Designing a nanobody against ribosome-binding factor A

A tryptophan on one of the target's helices was the most distinctive residue of this site, which also took in a pair of short strand segments and nearby loops. The target was ribosome-binding factor A from Gammaproteobacteria, and the binder was a 118-residue nanobody. Every structure and outcome here was a computer prediction, not a measurement.

Target sequence: MPREYSRSQRMGAQVLRTLSELLWTEVKDPRLESASLTAVELSRDLSVARVYFSLLNPDDEPQPALDALTKASGFLRSKLGRAMKVRHVPELRFAHDDSIAHGSAMSKLIQDAIDQGNNGKD

Starting nanobody: QVQLVESGGGLVQAGGSLRLSCAASGSTFGINIMGWYRQAPGKERELVAAIALYPGKAYYADSVKGRFTISRDNAKNTVYLQMNSLKPEDTAVYYCAAWDWISRRDYWGQGTQVTVSS

This is the structural model for those sequences.
Amino acid sequence: MPREYSRSQRMGAQVLRTLSELLWTEVKDPRLESASLTAVELSRDLSVARVYFSLLNPDDEPQPALDALTKASGFLRSKLGRAMKVRHVPELRFAHDDSIAHGSAMSKLIQDAIDQGNNGKD
Amino acid sequence: QVQLVESGGGLVQAGGSLRLSCAASGSTFGINIMGWYRQAPGKERELVAAIALYPGKAYYADSVKGRFTISRDNAKNTVYLQMNSLKPEDTAVYYCAAWDWISRRDYWGQGTQVTVSS
């Protein structure tokens, strides 16, 4: 089966990689020490990017990191626009990604209908 | 679609070192995080170290901080775990894991045994 990625997914990969670098180099906030950006979902008109993060320590509360990212969103959006050299930069909306152990089929259904982010494992 | 192959496990004396490798193959475009978990008999699988492949930021469990180093070679789709100053409590099966943000799936290797004798 050939690998096909939509334009939205390809742009999303560029956004995710660029934001991850900016977060590491430009934002000095201890609440983000264990945070990593894990996924991005672009709206169809590319006006909004929903950016997901997770925490290395699952016992850590996600709200402090979410607050820090949300407060930095305008700064990160400005830097993203300069780094990608685009005029229309999506608004950044951050969300905690707590779906690591969820099954792939359920995640796809949510993405198709609502665009939401185990399983871990066991 | 994604296959992870670990190597480098074995038997080592306490205080020794091992280097684990994990090569990812297949549909790797969406893989943005890789890491190492371990599971000792009768215990839950636990995170050891993880690395965001872009930009290369590493994260460590407290129990291995200062002793283990995770690194990546994106050209080879490979991550490494350098394990120094090994202790008997590091004995476990070590699993490589990868997260694909596009499909929202995690992938796991088959595991490699690390045994640290006293």

Numbering runs sequentially along each chain, with no antibody scheme. At the start, the nanobody's CDR2 lay against that tryptophan, W24, and the neighboring target residues. CDR1 reached target Y5, A13 and T38, while CDR3 spanned from Y5 to E41. Each candidate was built on, and compared with, the working design, meaning the best one up to that point. All substitutions were in the nanobody.

Candidate 1. N32R replaced a CDR1 asparagine that hydrogen-bonded to the backbone of target T38. The result was a far poorer predicted binder, and it was dropped. No reliable pose emerged, so its contacts were unknown. A short amide suits a close approach to a strand's backbone, and the long, charged arginine probably could not fit the same space.

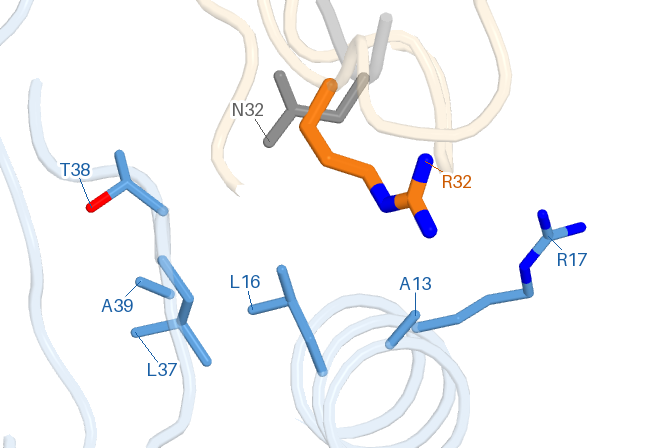
N32R near target L16, L37 and T38, with the old side chain in gray, the new one in orange and target residues in blue. In every panel, a dashed line is a polar contact in that particular model; the text counts only contacts that most of the models share.

Candidate 2. R105L changed a CDR3 arginine that had no consistent contact with the target. Predicted binding was essentially unchanged, and the working design kept its arginine. Leucine found no steady partner either, although the pose shifted and nanobody P55 lost contact with target E21. Position 105 seemed to contribute little with either side chain.

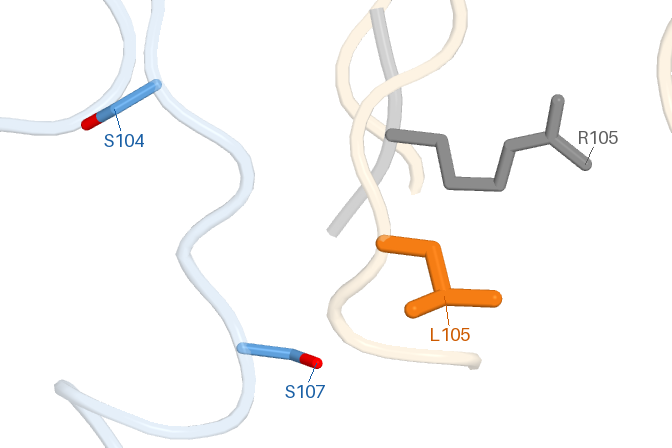
R105L with target S104 and S107.

Candidate 3. Y54L exchanged the CDR2 tyrosine resting on target R17 for an aliphatic residue. This was predicted to weaken binding and was not kept. The complex could not be modelled with confidence. An aromatic face can lie along an arginine and interact with its positive charge, which a branched leucine would imitate poorly.

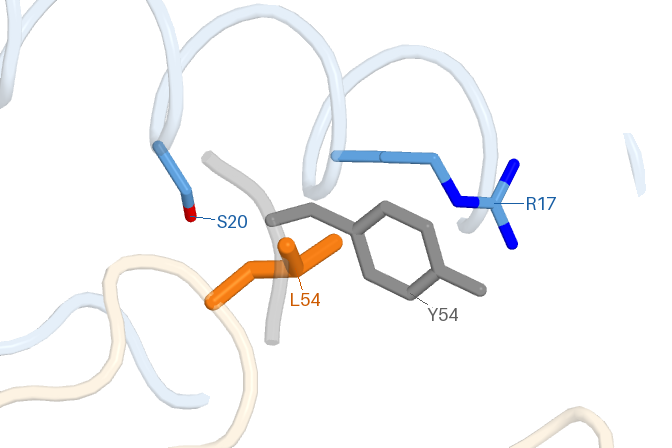
Y54L with target R17 and S20.

Candidate 4. F29Q put a polar amide in place of the CDR1 phenylalanine that packed against target Y5 and A13. The candidate was a poorer predicted binder, so phenylalanine stayed. Its pose was too uncertain to read. A tyrosine ring and an alanine methyl form a largely nonpolar patch, which glutamine would likely cover less well.

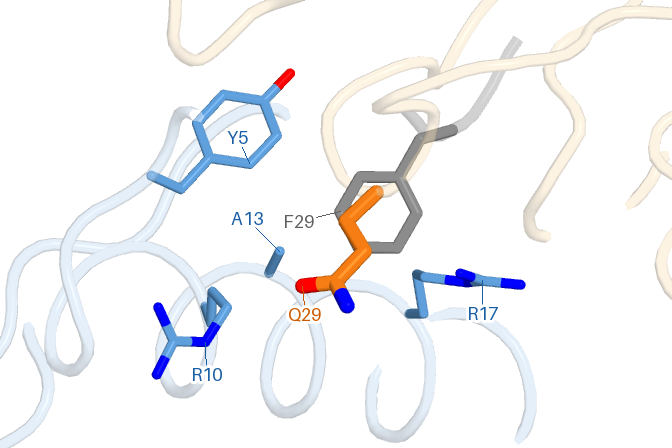
F29Q with target Y5, R10, A13 and R17.

Candidate 5. Y54E returned to the tyrosine on target R17, this time with a negative charge. It was predicted to destabilize the complex and was set aside. No dependable pose was found, so there was no evidence of a salt bridge. Taken with the leucine result, this suggested that the flat ring mattered here, and that neither hydrophobicity nor opposite charge alone could replace it.

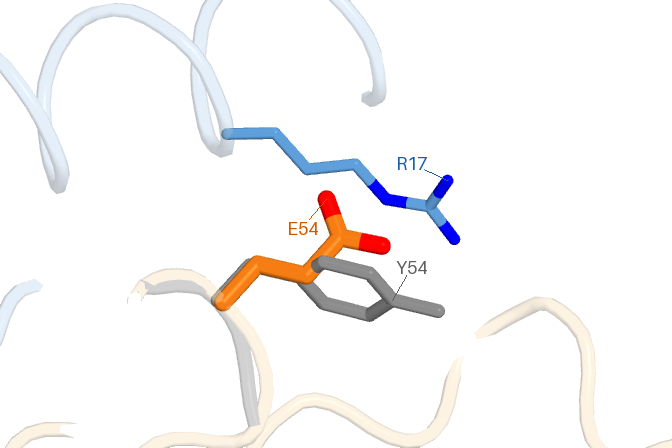
Y54E laid onto the earlier design's pose, beside target R17.

Candidate 6. D106M replaced a CDR3 aspartate that made no steady target contact. This gave a far better predicted binder, which became the working design. In a shifted pose, the methionine packed against target I100, and nanobody R104 gained contact with target A39. Trading a charge for a flexible nonpolar chain plausibly let CDR3 settle against the helix carrying I100, though the repositioning may have contributed as much as the new contact.

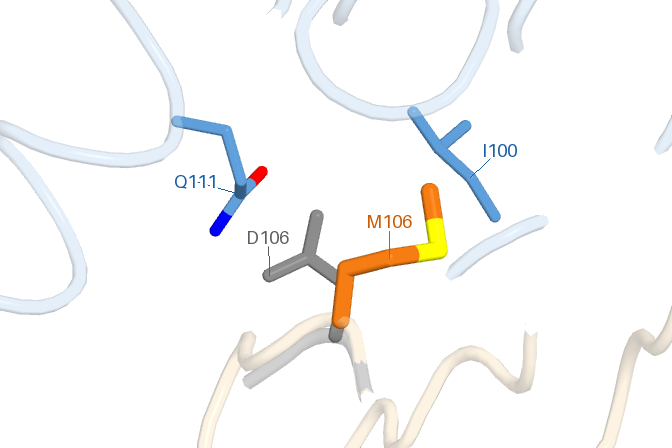
D106M with target I100 and Q111, the old binder laid onto the new pose.

Candidate 7. R104K kept the positive charge of a CDR3 arginine that formed a salt bridge with target E41 and packed on target A39 and Y52. The substitution was predicted to weaken binding, and arginine was retained. Lysine preserved the salt bridge but neither packing contact. Nanobody Y37 and M106 also lost their contacts with target I100, while nanobody K57 gained a hydrogen bond to the backbone of target L32. Arginine's broad, planar tip apparently supplied something that charge alone did not.

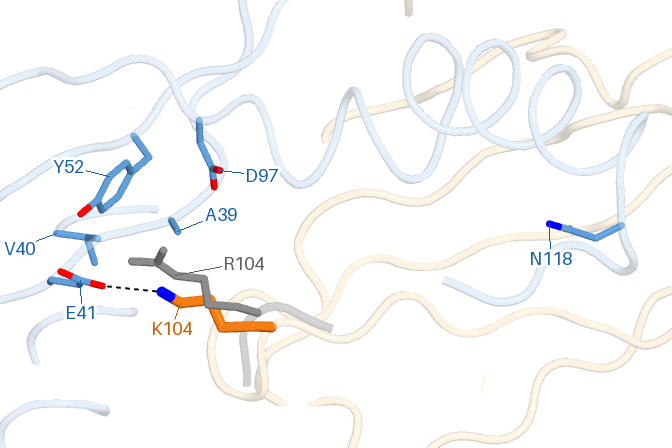
R104K with target A39, E41, Y52 and D97.

Candidate 8. F29R placed a long, positive side chain where phenylalanine covered target Y5 and A13. Predicted binding weakened sharply, and the candidate was discarded. Arginine still lay against Y5 but no longer packed on A13. As with glutamine, a polar residue seemed a poor match for this patch, and the nearby target R10 may have added repulsion.

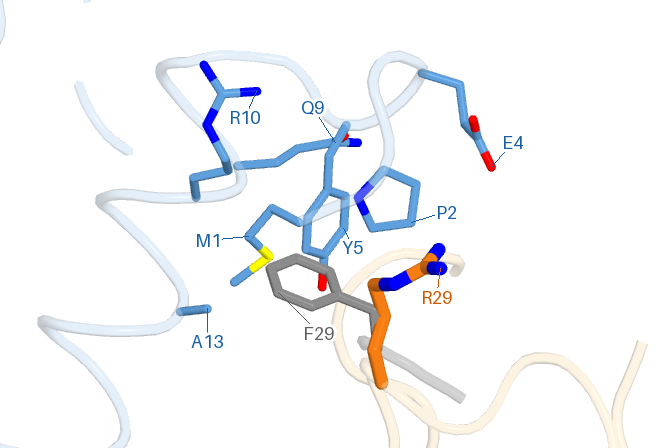
F29R with target Y5, Q9, R10 and A13.

Candidate 9. G56D added an acidic side chain to a CDR2 glycine that only grazed target W24. It was predicted to destabilize the complex substantially and was not carried forward. The aspartate had no steady target contact, and nanobody R104 lost its packing on target A39. Those changes hardly explained so large an effect. Glycine may have allowed a backbone turn that aspartate strained.

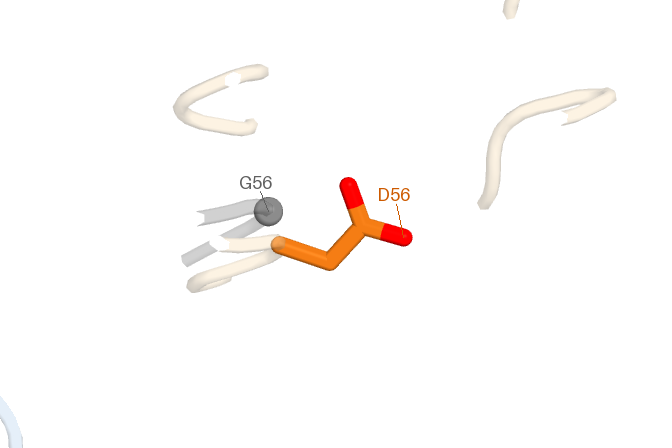
G56D, with no target residue close enough to be drawn.

Candidate 10. K57R and M106L were made together. The CDR2 lysine had packed on target W24 and hydrogen-bonded to the backbone of target E33, while the methionine had packed on target I100. The pair made a poorer predicted binder, leaving the working design as it was. R57 kept both of lysine's contacts and added packing on E33. The pose shifted, however, L106 had no steady contact, and nanobody Y37 lost its hydrogen bond to the I100 backbone. The losses around I100 hinted that leucine lacked methionine's reach, but the two substitutions were not tested separately.

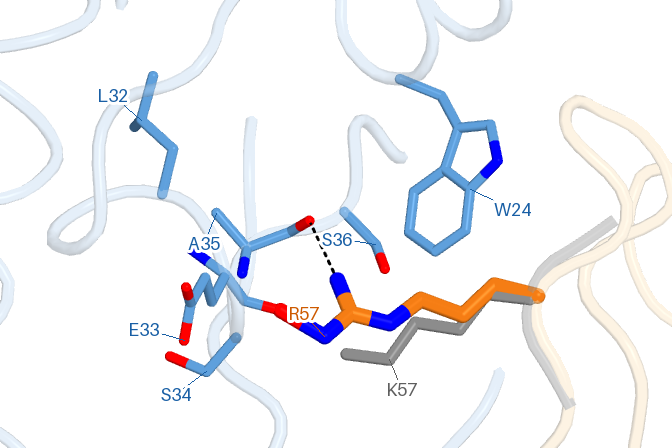
K57R with target W24, E33 and S34, the old binder laid onto the new pose.

Candidate 11. R104L put a nonpolar residue in place of the arginine that paired with target E41 and lay against target A39 and Y52. The candidate was a much poorer predicted binder and was dropped. It yielded no trustworthy pose. Lysine had at least kept the salt bridge, whereas leucine offered neither the charge nor the flat tip, which could account for the larger decline.

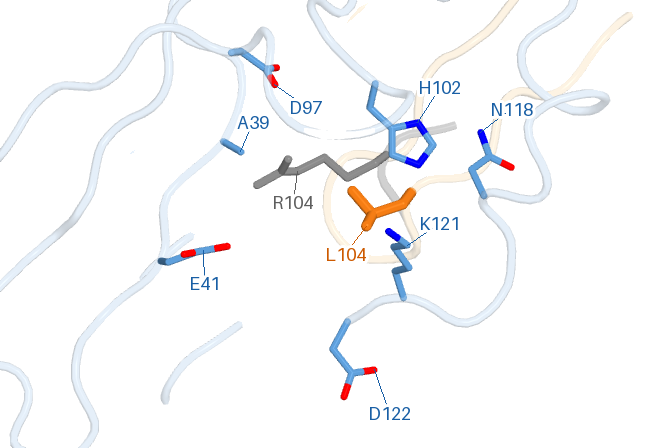
R104L with target A39, E41 and D97.

Candidate 12. Y59L and W101D replaced two aromatics at once. The CDR2 tyrosine had covered target S34, A35, S36 and L56 and hydrogen-bonded to the A35 backbone. The CDR3 tryptophan had packed among target G12, A13, L16, A39 and V40. Together the substitutions were predicted to weaken binding greatly, and neither was kept. The binder could not be placed with confidence. Leucine has no hydroxyl, and aspartate would bring a charge into nonpolar surroundings, so either or both could have been responsible.

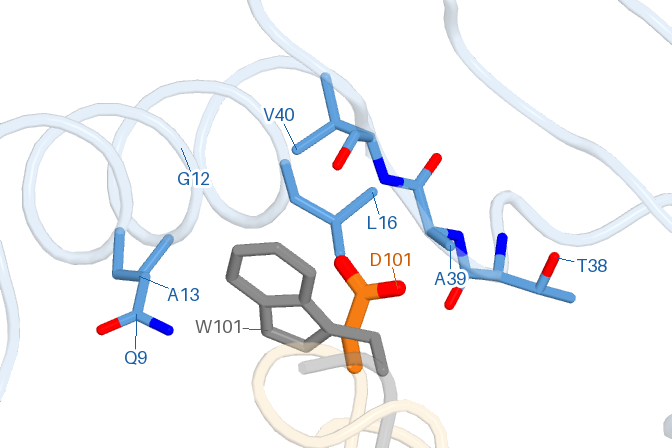
W101D laid onto the earlier design's pose, among target G12, A13, L16, A39 and V40.

Candidate 13. A52N and K57R both altered CDR2. The alanine had no steady target contact, and the lysine touched target W24 and the backbone of target E33. This combination was predicted to stabilize the complex, and both substitutions entered the working design. N52 formed a new hydrogen bond to target S36, while R57 reproduced lysine's contacts. The added bond was a plausible source of the gain, but with no single-substitution comparison the credit belonged to the pair.

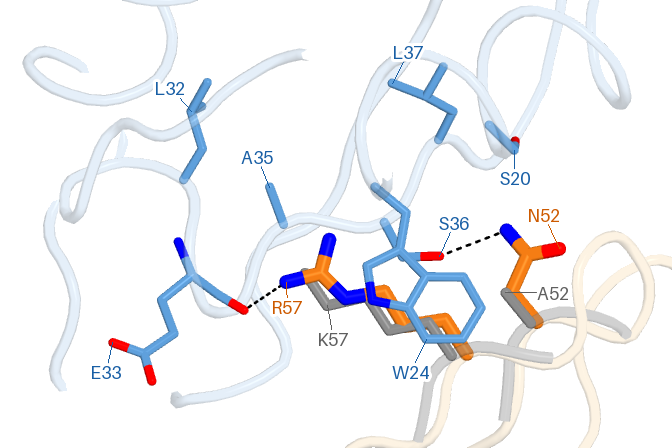
K57R and A52N with target W24, E33, A35 and S36.

Candidate 14. G30S gave a small polar side chain to a CDR1 glycine with no consistent target contact. It was predicted to strengthen binding and was carried forward. The serine itself only brushed target Y5. Elsewhere, framework R45 of the nanobody gained a hydrogen bond to the backbone of target G103, and nanobody I102 gained packing on target Q9. The benefit may have been indirect, perhaps through a less flexible CDR1.

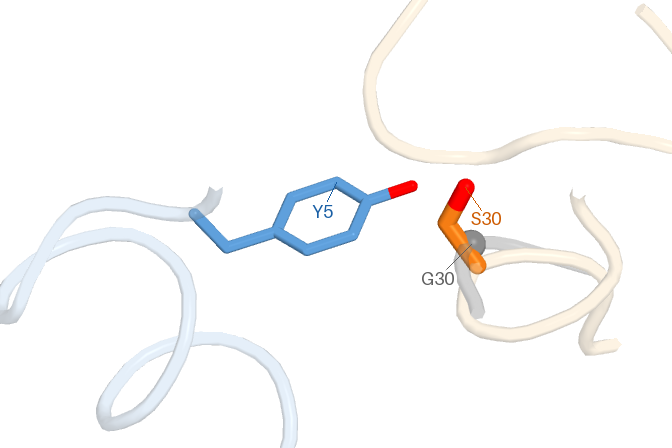
G30S beside target Y5.

Candidate 15. R104E reversed the charge of the arginine that engaged target E41, A39 and Y52. A far poorer predicted binder resulted, and arginine stayed. Glutamate made no steady contact and the pose shifted, costing nanobody R45 its bond to target G103 and nanobody L47 its packing on target L56. Repulsion from E41 was a likely cause. All three replacements pointed to a preference for both positive charge and arginine's shape.

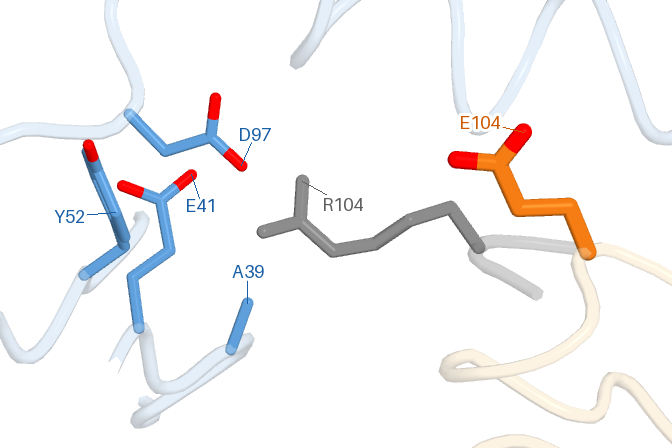
R104E with target A39, E41, Y52 and D97.

Candidate 16. W99G and W101T removed both CDR3 tryptophans. Nanobody W99 had hydrogen-bonded to the backbone of target T38 and packed on target T38, S99 and I100, while W101 had occupied the patch from target G12 to V40. The pair was predicted to destabilize the complex severely and was discarded. G99 had no steady contact, and T101 touched L16 and made a backbone-to-backbone hydrogen bond with V40. As the pose shifted, nanobody N32 and I33 lost contacts with T38, and R45 lost its bond to target G103. The small residues probably left too much surface uncovered, though each one's share was unknown.

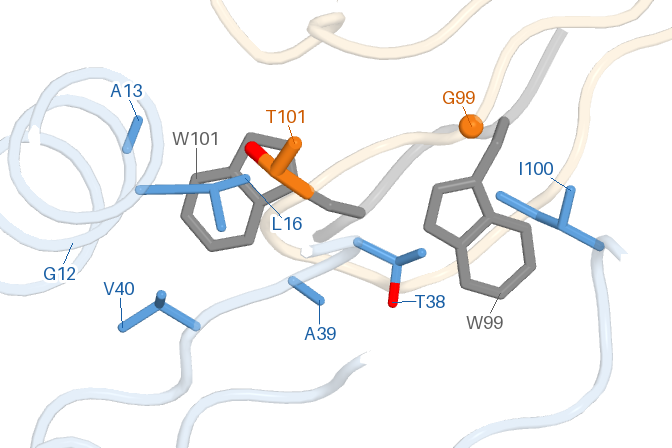
W101T and W99G with target A13, L16, T38, V40 and I100.

Candidate 17. Y59I changed only the tyrosine that spanned target S34 to S36, touched target L56 and bonded to the A35 backbone. It was predicted to weaken binding considerably, so tyrosine remained. Isoleucine kept just the L56 contact. Nanobody R57 picked up a bond to the A35 backbone, but the nanobody's N52, L47 and R45 lost their contacts with target S36, L56 and G103, respectively. Tyrosine's long ring and hydroxyl seemed to serve this strand in a way that a branched aliphatic residue could not.

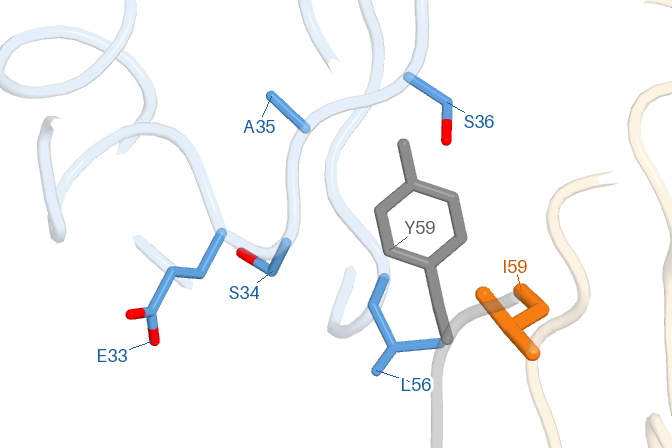
Y59I with target S34, A35, S36 and L56.

Candidate 18. P55W put a large aromatic in place of the CDR2 proline nestled against target S20, E21 and W24. The candidate was a much poorer predicted binder and was not kept. Tryptophan touched E21 and W24 but not S20. Nanobody N32 and Y54 gained contacts with target L37 and L16, respectively, while nanobody Y59 lost target S36 and R45 lost target G103. A compact, rigid proline probably fitted this helix face and shaped the loop better.

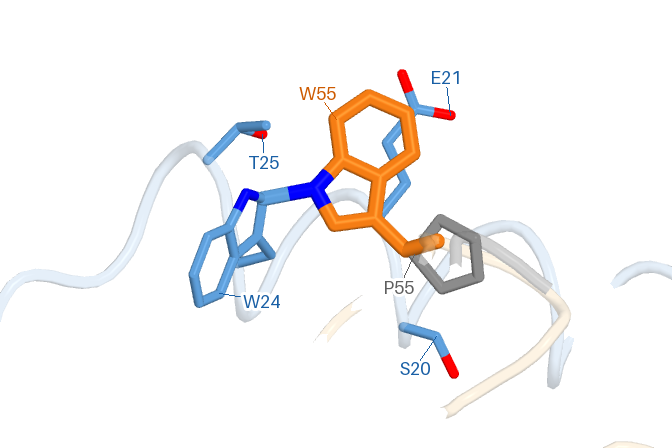
P55W with target S20, E21, W24 and T25.

Candidate 19. N32V replaced the asparagine that bonded to the backbone of target T38 and, in the working design, also packed on target L16. Predicted binding weakened greatly, and asparagine was retained. Valine made only marginal contact with L16 and T38. Nanobody I33 also lost its packing on T38, and R45 its bond to target G103. Valine is similar in size but has no side-chain group for hydrogen bonding, so along with the arginine result this suggested a need for a residue both short and polar.

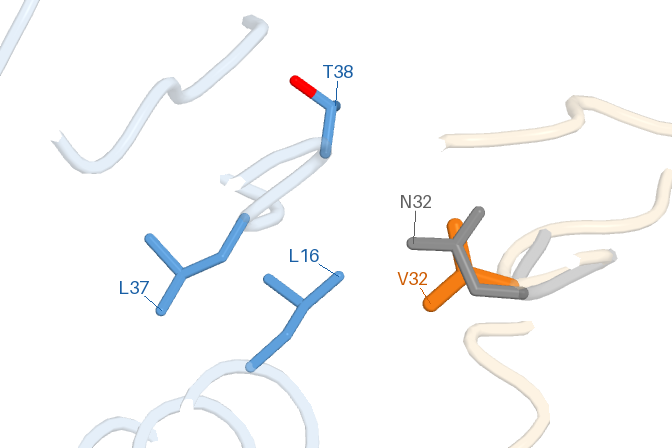
N32V with target L16, L37 and T38.

The best design overall was candidate 14, carrying G30S, A52N, K57R and D106M. It was a far better predicted binder than the starting nanobody, and its interface was modelled with confidence.

Final nanobody: QVQLVESGGGLVQAGGSLRLSCAASGSTFSINIMGWYRQAPGKERELVAAINLYPGRAYYADSVKGRFTISRDNAKNTVYLQMNSLKPEDTAVYYCAAWDWISRRMYWGQGTQVTVSS

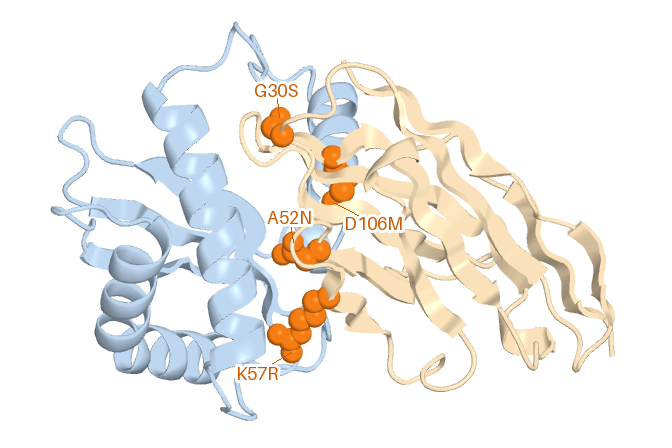
The final complex, with the target in pale blue, the binder in pale orange and the side chains that differ from the start as orange spheres.

For this target, the predictions favored aromatic side chains over much of the interface: binder F29 on target Y5 and A13, Y54 on target R17, and Y59 along target S34 to S36. Binder W99 and W101 covered the region around target L16, T38 and V40, although they were only ever replaced alongside another substitution. The polar contacts were specific, with a short amide at binder position 32 for the target T38 backbone and an arginine at 104 for target E41, A39 and Y52. Beside target W24, the predictions favored keeping the compact P55 and G56.

The predicted gains came from candidates that changed a position with no steady contact: methionine at binder position 106 to reach target I100, serine at 30, and asparagine at 52, bonding to target S36, together with arginine at 57. The predictions argued against polar residues at 29, loss of the ring at 54 or 59, a long or nonpolar residue at 32, extra bulk at 55, aspartate at 56, and even a swap as mild as lysine at 104.